# Designing a minibinder against a YARHG domain-containing protein

The target is a YARHG domain-containing protein from Stappiaceae, possibly just one domain of it.

Target sequence: MAVAGAALALSAVQPAMAQSGRPDTRSMTCAQVQALISQRGGVVLSTGQHTFDRYVANRNFCQHGEILKRDYVPTRDNNRCYVQRCANNQPFYFD

Its site combines strands and loops with an aromatic-rich C-terminal tail. The binder is a helical miniprotein of 89 residues.

Starting design: SKKEEEAKREFRKYYKLIEGLAKIEEGKRLIKKLSKETVKKVIRVIERYLKYLKGYSGPKSEYQKFEIEKAYGRLLEIYLKLKERLANQ

This is the structural model for those sequences.
């Protein structure tokens, strides 16, 4: 099913990765982070003690209504490693 | 509930400031620049909003659940930095 990709990628994989040792950008080099994102297309990474996000290789890994945004994450060898993520207009607002 | 609506309303008043505090470089500068009074107010606003997010009982898609958890972590980090600022006066 076409929607299977959305359900699969967004919900089931993310909790499982967190339990099995979600990769932490701070323990990786910038090159390793970028390669991992490129290999997986979309991957959830820890970026701090309390912070994480999903990073993507390109817009095809974002949901409709999201836009591709540039971001920077701390890594072992670069504290502003360039990455890309999906964003919406109101990232903290929930009804 | 009335408490939840009030928490959301107050959060919206400070949304731009909180968004700026979430940025690595701008956040560092803003924390140092804000008055002690403003820091205390923003701490209360974030505290109430964190409680709202933790107790959120509305329908949750897996996408929304992930976004709530992400937002919670980011706001908690800001909250802790603001608390540290007050402690270090």
């Amino acid at each position: 099913m076409a929607v299977a990709g959305a359900a699969l990628a967004l919900s089931a994989v993310q909790p499982a990765m967190a339990q099995s040792g979600r990769p932490d950008t701070r323990s990786m080099t910038c090159a390793q982070v970028q390669a991992l994102i490129s290999q997986r297309g979309g991957v959830v990474l820890s970026t701090g003690q309390h912070t994480f996000d999903r990073y993507v290789a390109n817009r095809n890994f974002c949901q409709h209504g999201e836009i591709l945004k540039r971001d920077y994450v701390p890594t072992r060898d670069n504290n502003r490693c360039y990455v890309q993520r999906c964003a919406n207009n109101q990232p903290f607002y929930f009804d | 509930s009335k408490k939840e609506e009030e928490a959301k309303r107050e959060f919206r008043k400070y949304y731009k400031l909180i968004e700026g505090l979430a940025k690595i470089e701008e956040g560092k500068r803003l924390i140092k620049k804000l008055s002690k009074e403003t820091v205390k107010k923003v701490i209360r606003v974030i505290e109430r909003y964190l409680k709202y997010l933790k107790g959120y009982s509305g329908p949750k898609s897996e996408y929304q659940k992930f976004e709530i958890e992400k937002a919670y972590g980011r706001l908690l980090e800001i909250y802790l930095k603001l608390k540290e600022r007050l402690a270090n006066q």

All structures and outcomes here are computed predictions about the interface, not measurements. Each variant changes binder residues in the incumbent, the best design so far, and is compared with it.

1. p.Tyr52Arg + p.Leu53Met + p.Phe66Tyr. Binder Tyr52 hydrogen-bonds to the backbone of target Phe94, which Leu53 also contacts. Phe66, on helix 4, rests on the target's strand residues Val44, Phe52, Asp53 and Arg54. Predicted affinity is much lower. Arg52 gains a salt bridge to target Asp95, but Tyr66 keeps only target Phe52. Its added hydroxyl may fit the strand patch poorly, although no single change can be blamed.

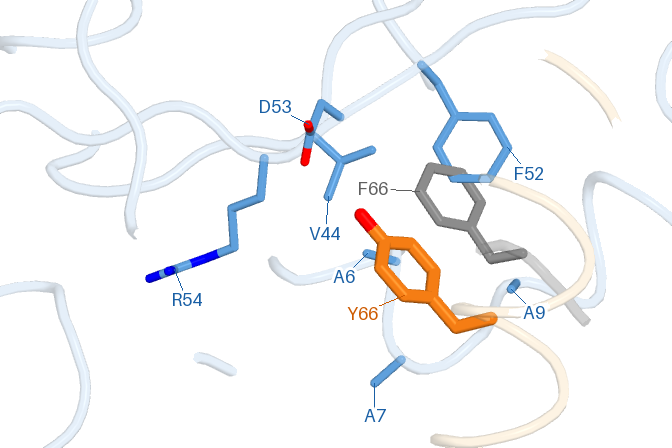
p.Phe66Tyr, with the old side chain gray, the new one orange and target residues including Val44, Phe52, Asp53 and Arg54 blue. Throughout, dashed lines are the polar contacts of just the one model drawn; the description keeps to bonds found in a majority of the models.

2. p.Gln64Glu puts a charge on a helix 4 residue that grazes target Phe94 and Asp95. It is predicted to be tolerated, and the incumbent stays. Glu64 has no lasting contact, and hydrogen bonds from binder Tyr52 and Tyr56 to the tail's backbone disappear, suggesting that they contribute little here.

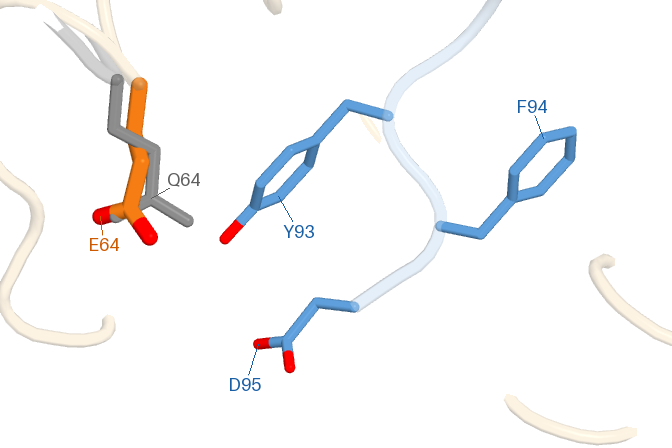
p.Gln64Glu beside target Tyr93, Phe94 and Asp95.

3. p.Glu25Asp shortens a helix 2 side chain that only brushes target Arg80. Predicted affinity is essentially unchanged, and the change is not kept. Asp25 preserves both the charge and the faint contact, which probably explains the indifference.

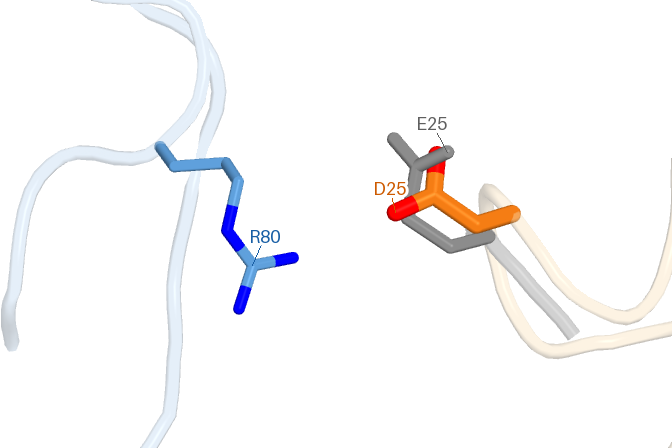
p.Glu25Asp near target Arg80.

4. p.Phe66Arg + p.Arg74Gln + p.Leu75Asn. Binder Phe66 covers the strand patch, while Arg74 and Leu75 lie against target Phe92. The set is predicted to be severely damaging. No reliable bound arrangement emerges, plausibly because polar groups replace hydrophobic ones at two parts of the site at once.

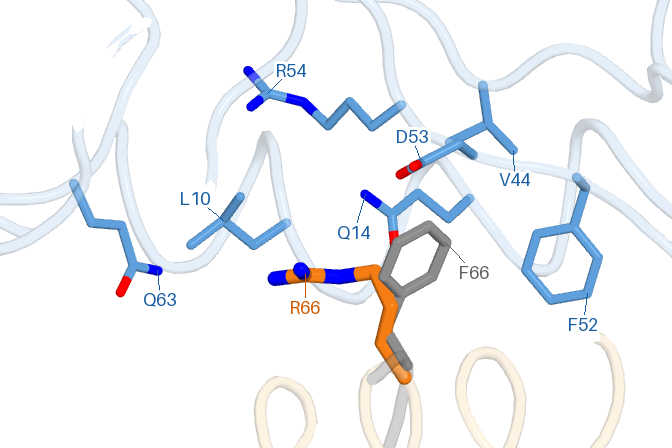
p.Phe66Arg superimposed on the incumbent's pose, with target Val44, Phe52, Asp53 and Arg54.

5. p.Arg12Leu + p.Ala22Met + p.Phe66Ile. On helix 1, Arg12 packs against and hydrogen-bonds to target Tyr93, and Ala22 skims target Phe92. Phe66 sits on the strand patch. Predicted affinity is far lower, and the binder cannot be placed with confidence. Branched isoleucine may be a poor substitute for a flat ring, though the helix 1 changes could also contribute.

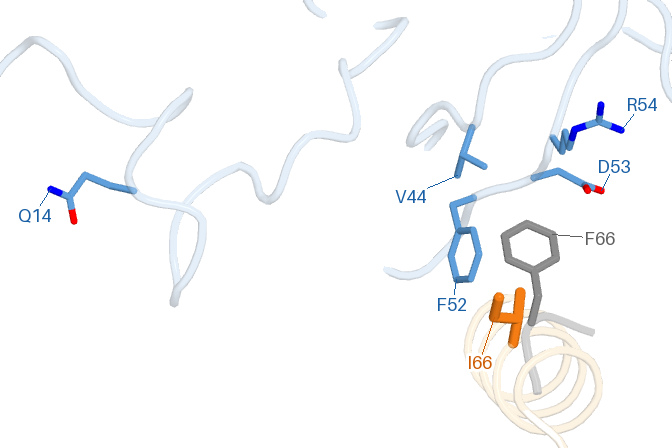
p.Phe66Ile with target Val44, Phe52, Asp53 and Arg54.

6. p.Gly73Tyr + p.Leu75Tyr + p.Leu80Ser. Binder Gly73 lightly touches target His50 and Thr51, Leu80 grazes that histidine, and Leu75 meets target Phe92. This variant is predicted to be damaging. The binder shifts, with Tyr73 reaching target His50 while Tyr75 and Ser80 find no stable partner. The new contact apparently does not repay the lost packing.

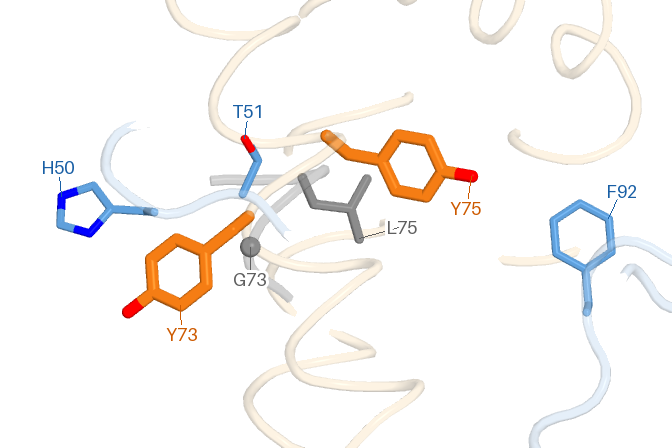
p.Gly73Tyr + p.Leu75Tyr near target His50, Thr51 and Phe92.

7. p.Tyr63Phe + p.Glu67Met + p.Glu77Ala. Binder Tyr63 lies against target Gln63 and Glu66 and hydrogen-bonds to Glu66 and Asn88. Binder Glu67 touches target Phe94 and sits near the like-charged Glu66, while Glu77 contacts target Thr51. Predicted affinity is much lower, with no dependable pose. Stripping polar groups from three interface positions may remove interactions that orient helix 4.

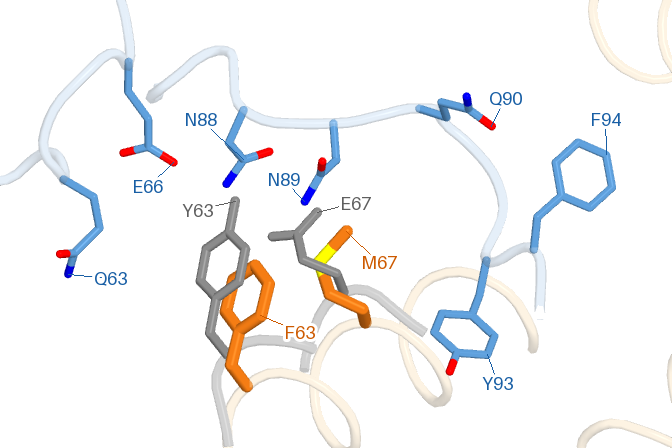
p.Tyr63Phe + p.Glu67Met among target Gln63, Glu66, Asn88 and Phe94.

8. p.Arg12Ile + p.Ile24Asn + p.Glu77Asp. Binder Arg12 engages target Tyr93, Ile24 on helix 2 brushes target Tyr72, and Glu77 meets target Thr51. The combination is predicted to be advantageous and becomes the incumbent. Ile12 and Asp77 retain their packing partners, and Asn24 hydrogen-bonds to the backbone of target Tyr72. Binder Tyr15, Glu19 and Ala22 also gain contacts with target Phe92. Both the new polar anchor and a closer helix 1 could help.

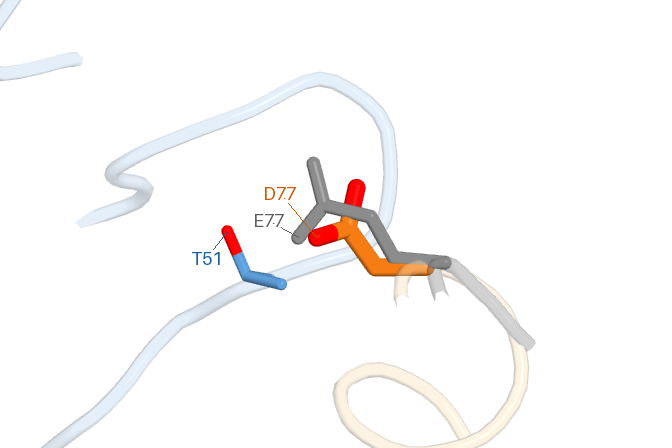
p.Glu77Asp beside target Thr51.

9. p.Lys28Glu + p.Gln64Glu + p.Glu67Gln. In the incumbent, Lys28 and Gln64 have no steady partners, while Glu67 hydrogen-bonds to target Asn88 and touches Phe94. Predicted affinity is higher, and all three changes carry forward. The interface rearranges: Gln67 lies against target Tyr93, binder Phe11 moves from target Phe92 to Phe94, and binder Tyr15 packs against target Pro91 and Phe94. Removing a charge near an acidic part of the target may favor this fit, though this variant does not isolate that effect.

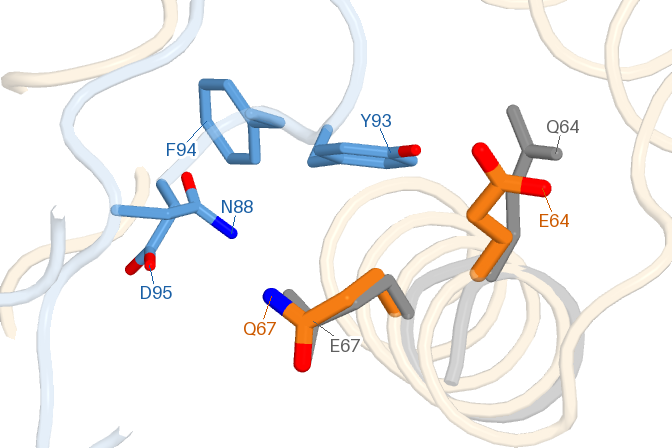
p.Gln64Glu + p.Glu67Gln with target Asn88, Tyr93, Phe94 and Asp95.

10. p.Arg74Trp + p.Leu76Ala + p.Asp77Ser. Binder Arg74 now packs against target Phe94 and hydrogen-bonds to its backbone. Leu76 and Asp77 contact target His50 and Thr51, respectively. Together the changes are predicted to be strongly damaging. Trp74 turns to target Thr51 and the Phe52 backbone, the two smaller residues largely lose touch, and binder Phe11, Tyr15 and Ile18 release target Phe94. Dismantling the enclosure around that ring is a likely cost.

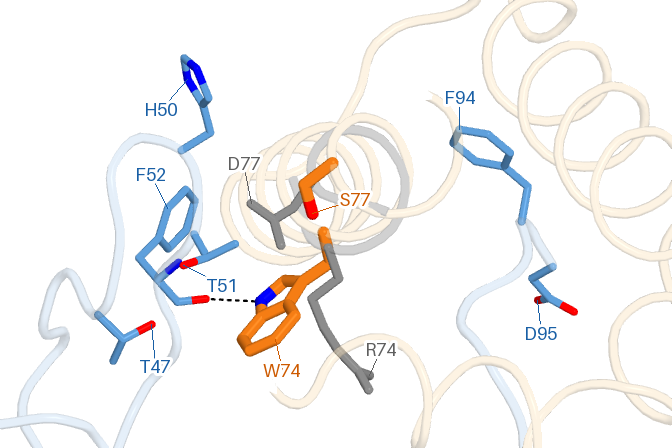
p.Arg74Trp + p.Asp77Ser with target His50, Thr51, Phe52 and Phe94.

11. p.Tyr52Trp enlarges a helix 3 ring that now rests on target Phe92. Predicted affinity is lower. Trp52 keeps the contact, but binder Leu53 and Tyr56 lose theirs with the same residue. The bulkier indole seems to take the target ring at its neighbors' expense.

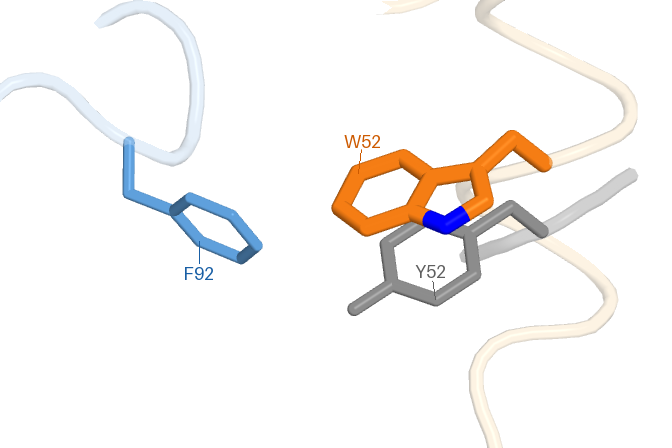
p.Tyr52Trp next to target Phe92.

12. p.Arg74Leu replaces the arginine that holds target Phe94 through packing and a backbone hydrogen bond. The change is predicted to be damaging. In a shifted pose, Leu74 contacts target Phe92, and binder Ile18 and Ala22 lose target Phe94. Leucine has neither arginine's reach nor its side-chain hydrogen-bond donors, which probably help position the tail.

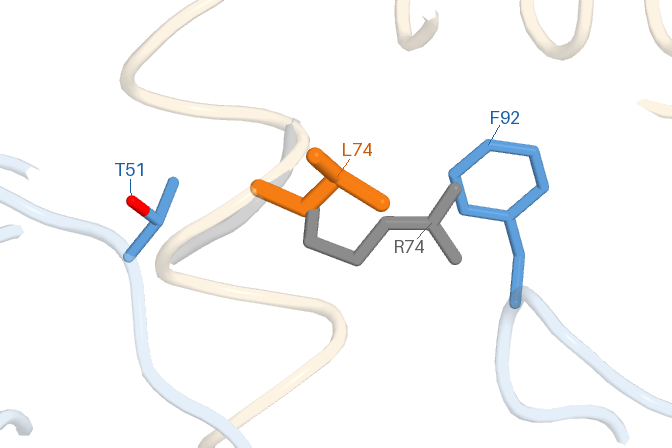
p.Arg74Leu with target Thr51 and Phe92, the earlier binder superimposed on the variant's pose.

13. p.Phe66Tyr + p.Arg74Gln + p.Leu76Met. The original residues contact the target's strand patch, Phe94 and His50, respectively. Predicted affinity is far lower, and no trustworthy pose is available to explain why. Positions 66 and 74 are plausible culprits given the earlier variants, but their effects cannot be separated.

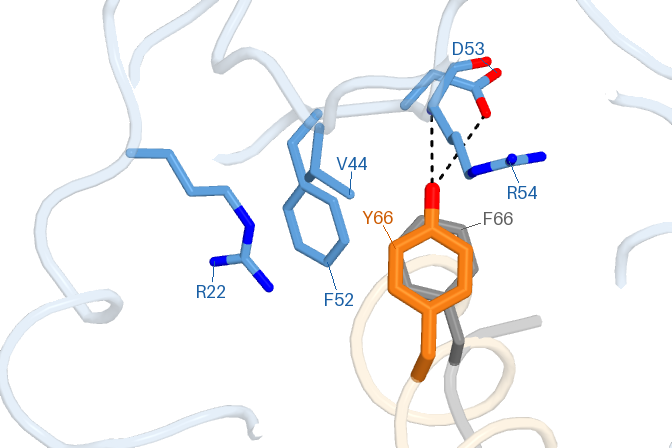
p.Phe66Tyr beside target Val44, Phe52, Asp53 and Arg54.

14. p.Gln67Glu restores the starting residue where glutamine lies against target Tyr93. The reversal is predicted to be damaging. Glu67 hardly reaches that ring, and as the pose moves, binder Ile18 and Ala22 lose target Phe94 and binder Tyr52 loses target Phe92. This single change supports a role for Gln67 in variant 9. Since the two side chains are similar in size, repulsion from nearby target acids is a reasonable explanation.

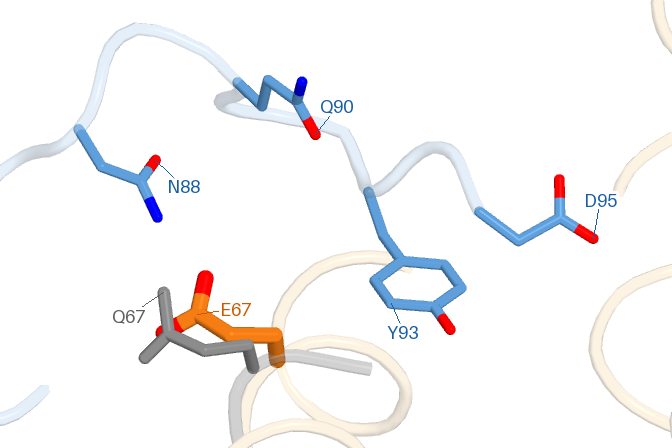
p.Gln67Glu among target Asn88, Gln90, Tyr93 and Asp95.

15. p.Ile12Val + p.Lys70Glu + p.Ile78Leu. Binder Ile12 skims target Pro91, and Ile78 contacts target Phe94. Binder Lys70 lies across target Phe52 and Asp53, near Arg85, and forms salt bridges with Asp53 and Asp95. Predicted affinity is much lower, and the binder's placement becomes uncertain. Reversing a charge beside two aspartates is the likeliest cause, though it is not tested alone.

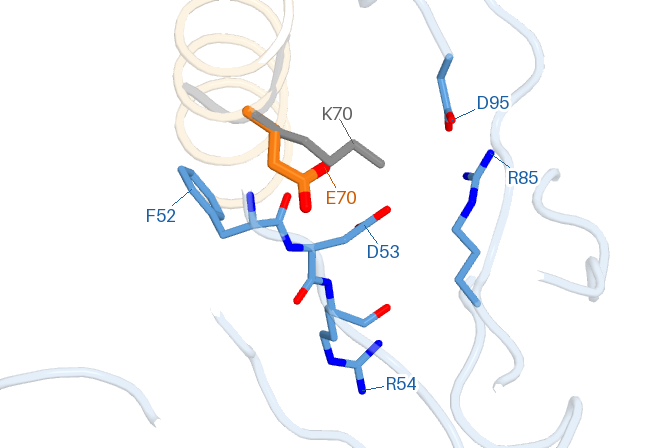
p.Lys70Glu superimposed on the incumbent's pose, with target Phe52, Asp53, Arg85 and Asp95.

16. p.Glu25Ser + p.Tyr49Phe + p.Leu53Tyr. Binder Glu25 now hydrogen-bonds to target Asn79. On helix 3, Tyr49 bonds to the backbone of target Phe92, which Leu53 packs against. The variant is predicted to be damaging. The pose shifts and both hydrogen bonds go. Phe49 contacts target Phe92, but Tyr53 only grazes it, and binder Tyr52, Tyr56 and Ile68 let go. The lost bonds and the extra bulk at position 53 may both matter.

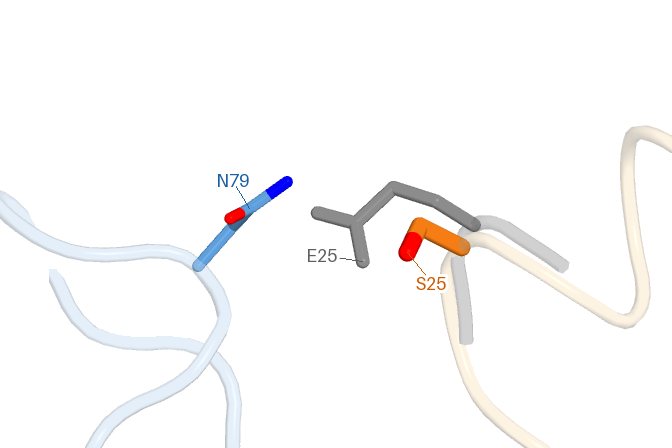
p.Glu25Ser near target Asn79, the earlier binder superimposed on the variant's pose.

17. p.Phe66Leu + p.Lys70Asn + p.Leu80Phe. Binder Phe66 covers the strand patch, Lys70 pairs with target Asp53 and Asp95, and Leu80 rests on target His50. These changes are predicted to be severely damaging, leaving no convincing bound arrangement. Losing the ring and the neighboring positive charge together probably loosens the hold on the strands.

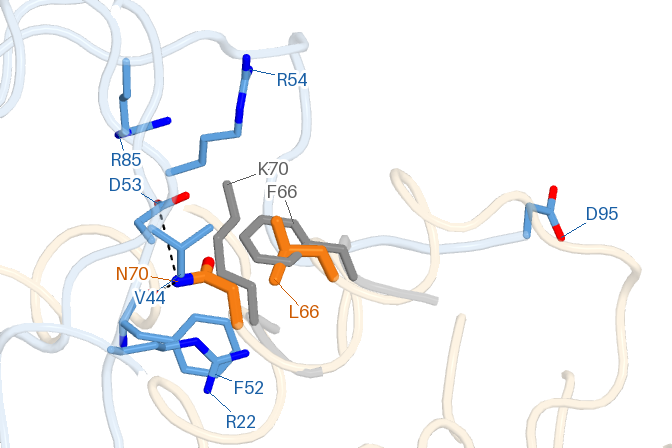
p.Phe66Leu + p.Lys70Asn with target Val44, Phe52, Asp53, Arg54 and Asp95.

18. p.Glu19Lys reverses the charge of a helix 1 residue that just reaches target Phe94. Predicted affinity is higher, making this the incumbent. Lys19 packs against that ring and binder Gln67 gains a hydrogen bond to target Asn88, although binder Lys70 loses its salt bridge to target Asp95. Lysine's longer hydrocarbon stem likely covers the ring better, and its charge may suit the acidic tail end.

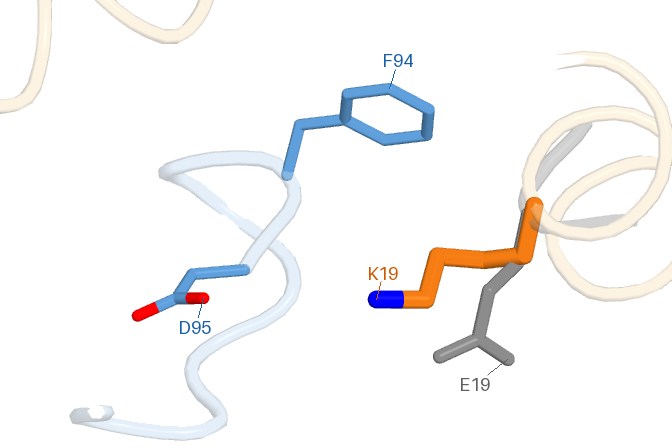
p.Glu19Lys beside target Phe94 and Asp95.

The best design is variant 18, which carries p.Arg12Ile + p.Glu19Lys + p.Ile24Asn + p.Lys28Glu + p.Gln64Glu + p.Glu67Gln + p.Glu77Asp. Its predicted affinity is far higher than the starting design's, and its interface is modelled with confidence.

Final design: SKKEEEAKREFIKYYKLIKGLAKNEEGERLIKKLSKETVKKVIRVIERYLKYLKGYSGPKSEYEKFQIEKAYGRLLDIYLKLKERLANQ

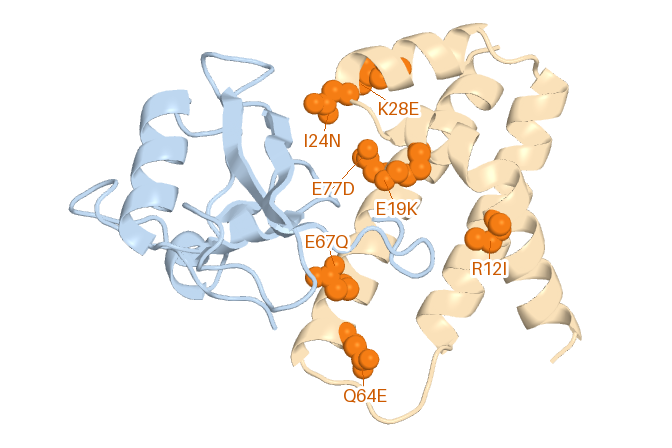
The final complex, with the target pale blue, the binder pale orange and side chains that differ from the start as orange spheres.

## What this target wants from a binder

The predictions favor a binder that surrounds the target's aromatic tail. Target Phe94 is enclosed by binder Phe11, Tyr15, Ile18, Lys19, Ala22, Leu75 and Ile78, with Arg74 adding packing and a backbone hydrogen bond. Target Phe92 rests against binder Tyr52, Leu53, Tyr56 and Ile68, while Tyr49 holds its backbone. Target Tyr93 meets binder Gln67, Ile68 and Ala71. Single changes give the firmest preferences: lysine over glutamate at binder position 19, tyrosine over tryptophan at 52, glutamine over glutamate at 67, and arginine over leucine at 74.

Away from the tail, the predictions favor keeping binder Phe66 on the strand patch, a positive Lys70 against target Asp53, and Tyr63 hydrogen-bonded to target Glu66 and Asn88. Every variant that alters one of these fares much worse, though always with other changes alongside. They disfavor acidic side chains at binder positions 19, 67 and probably 70, extra bulk around target Phe92, and changes that open the enclosure around target Phe94.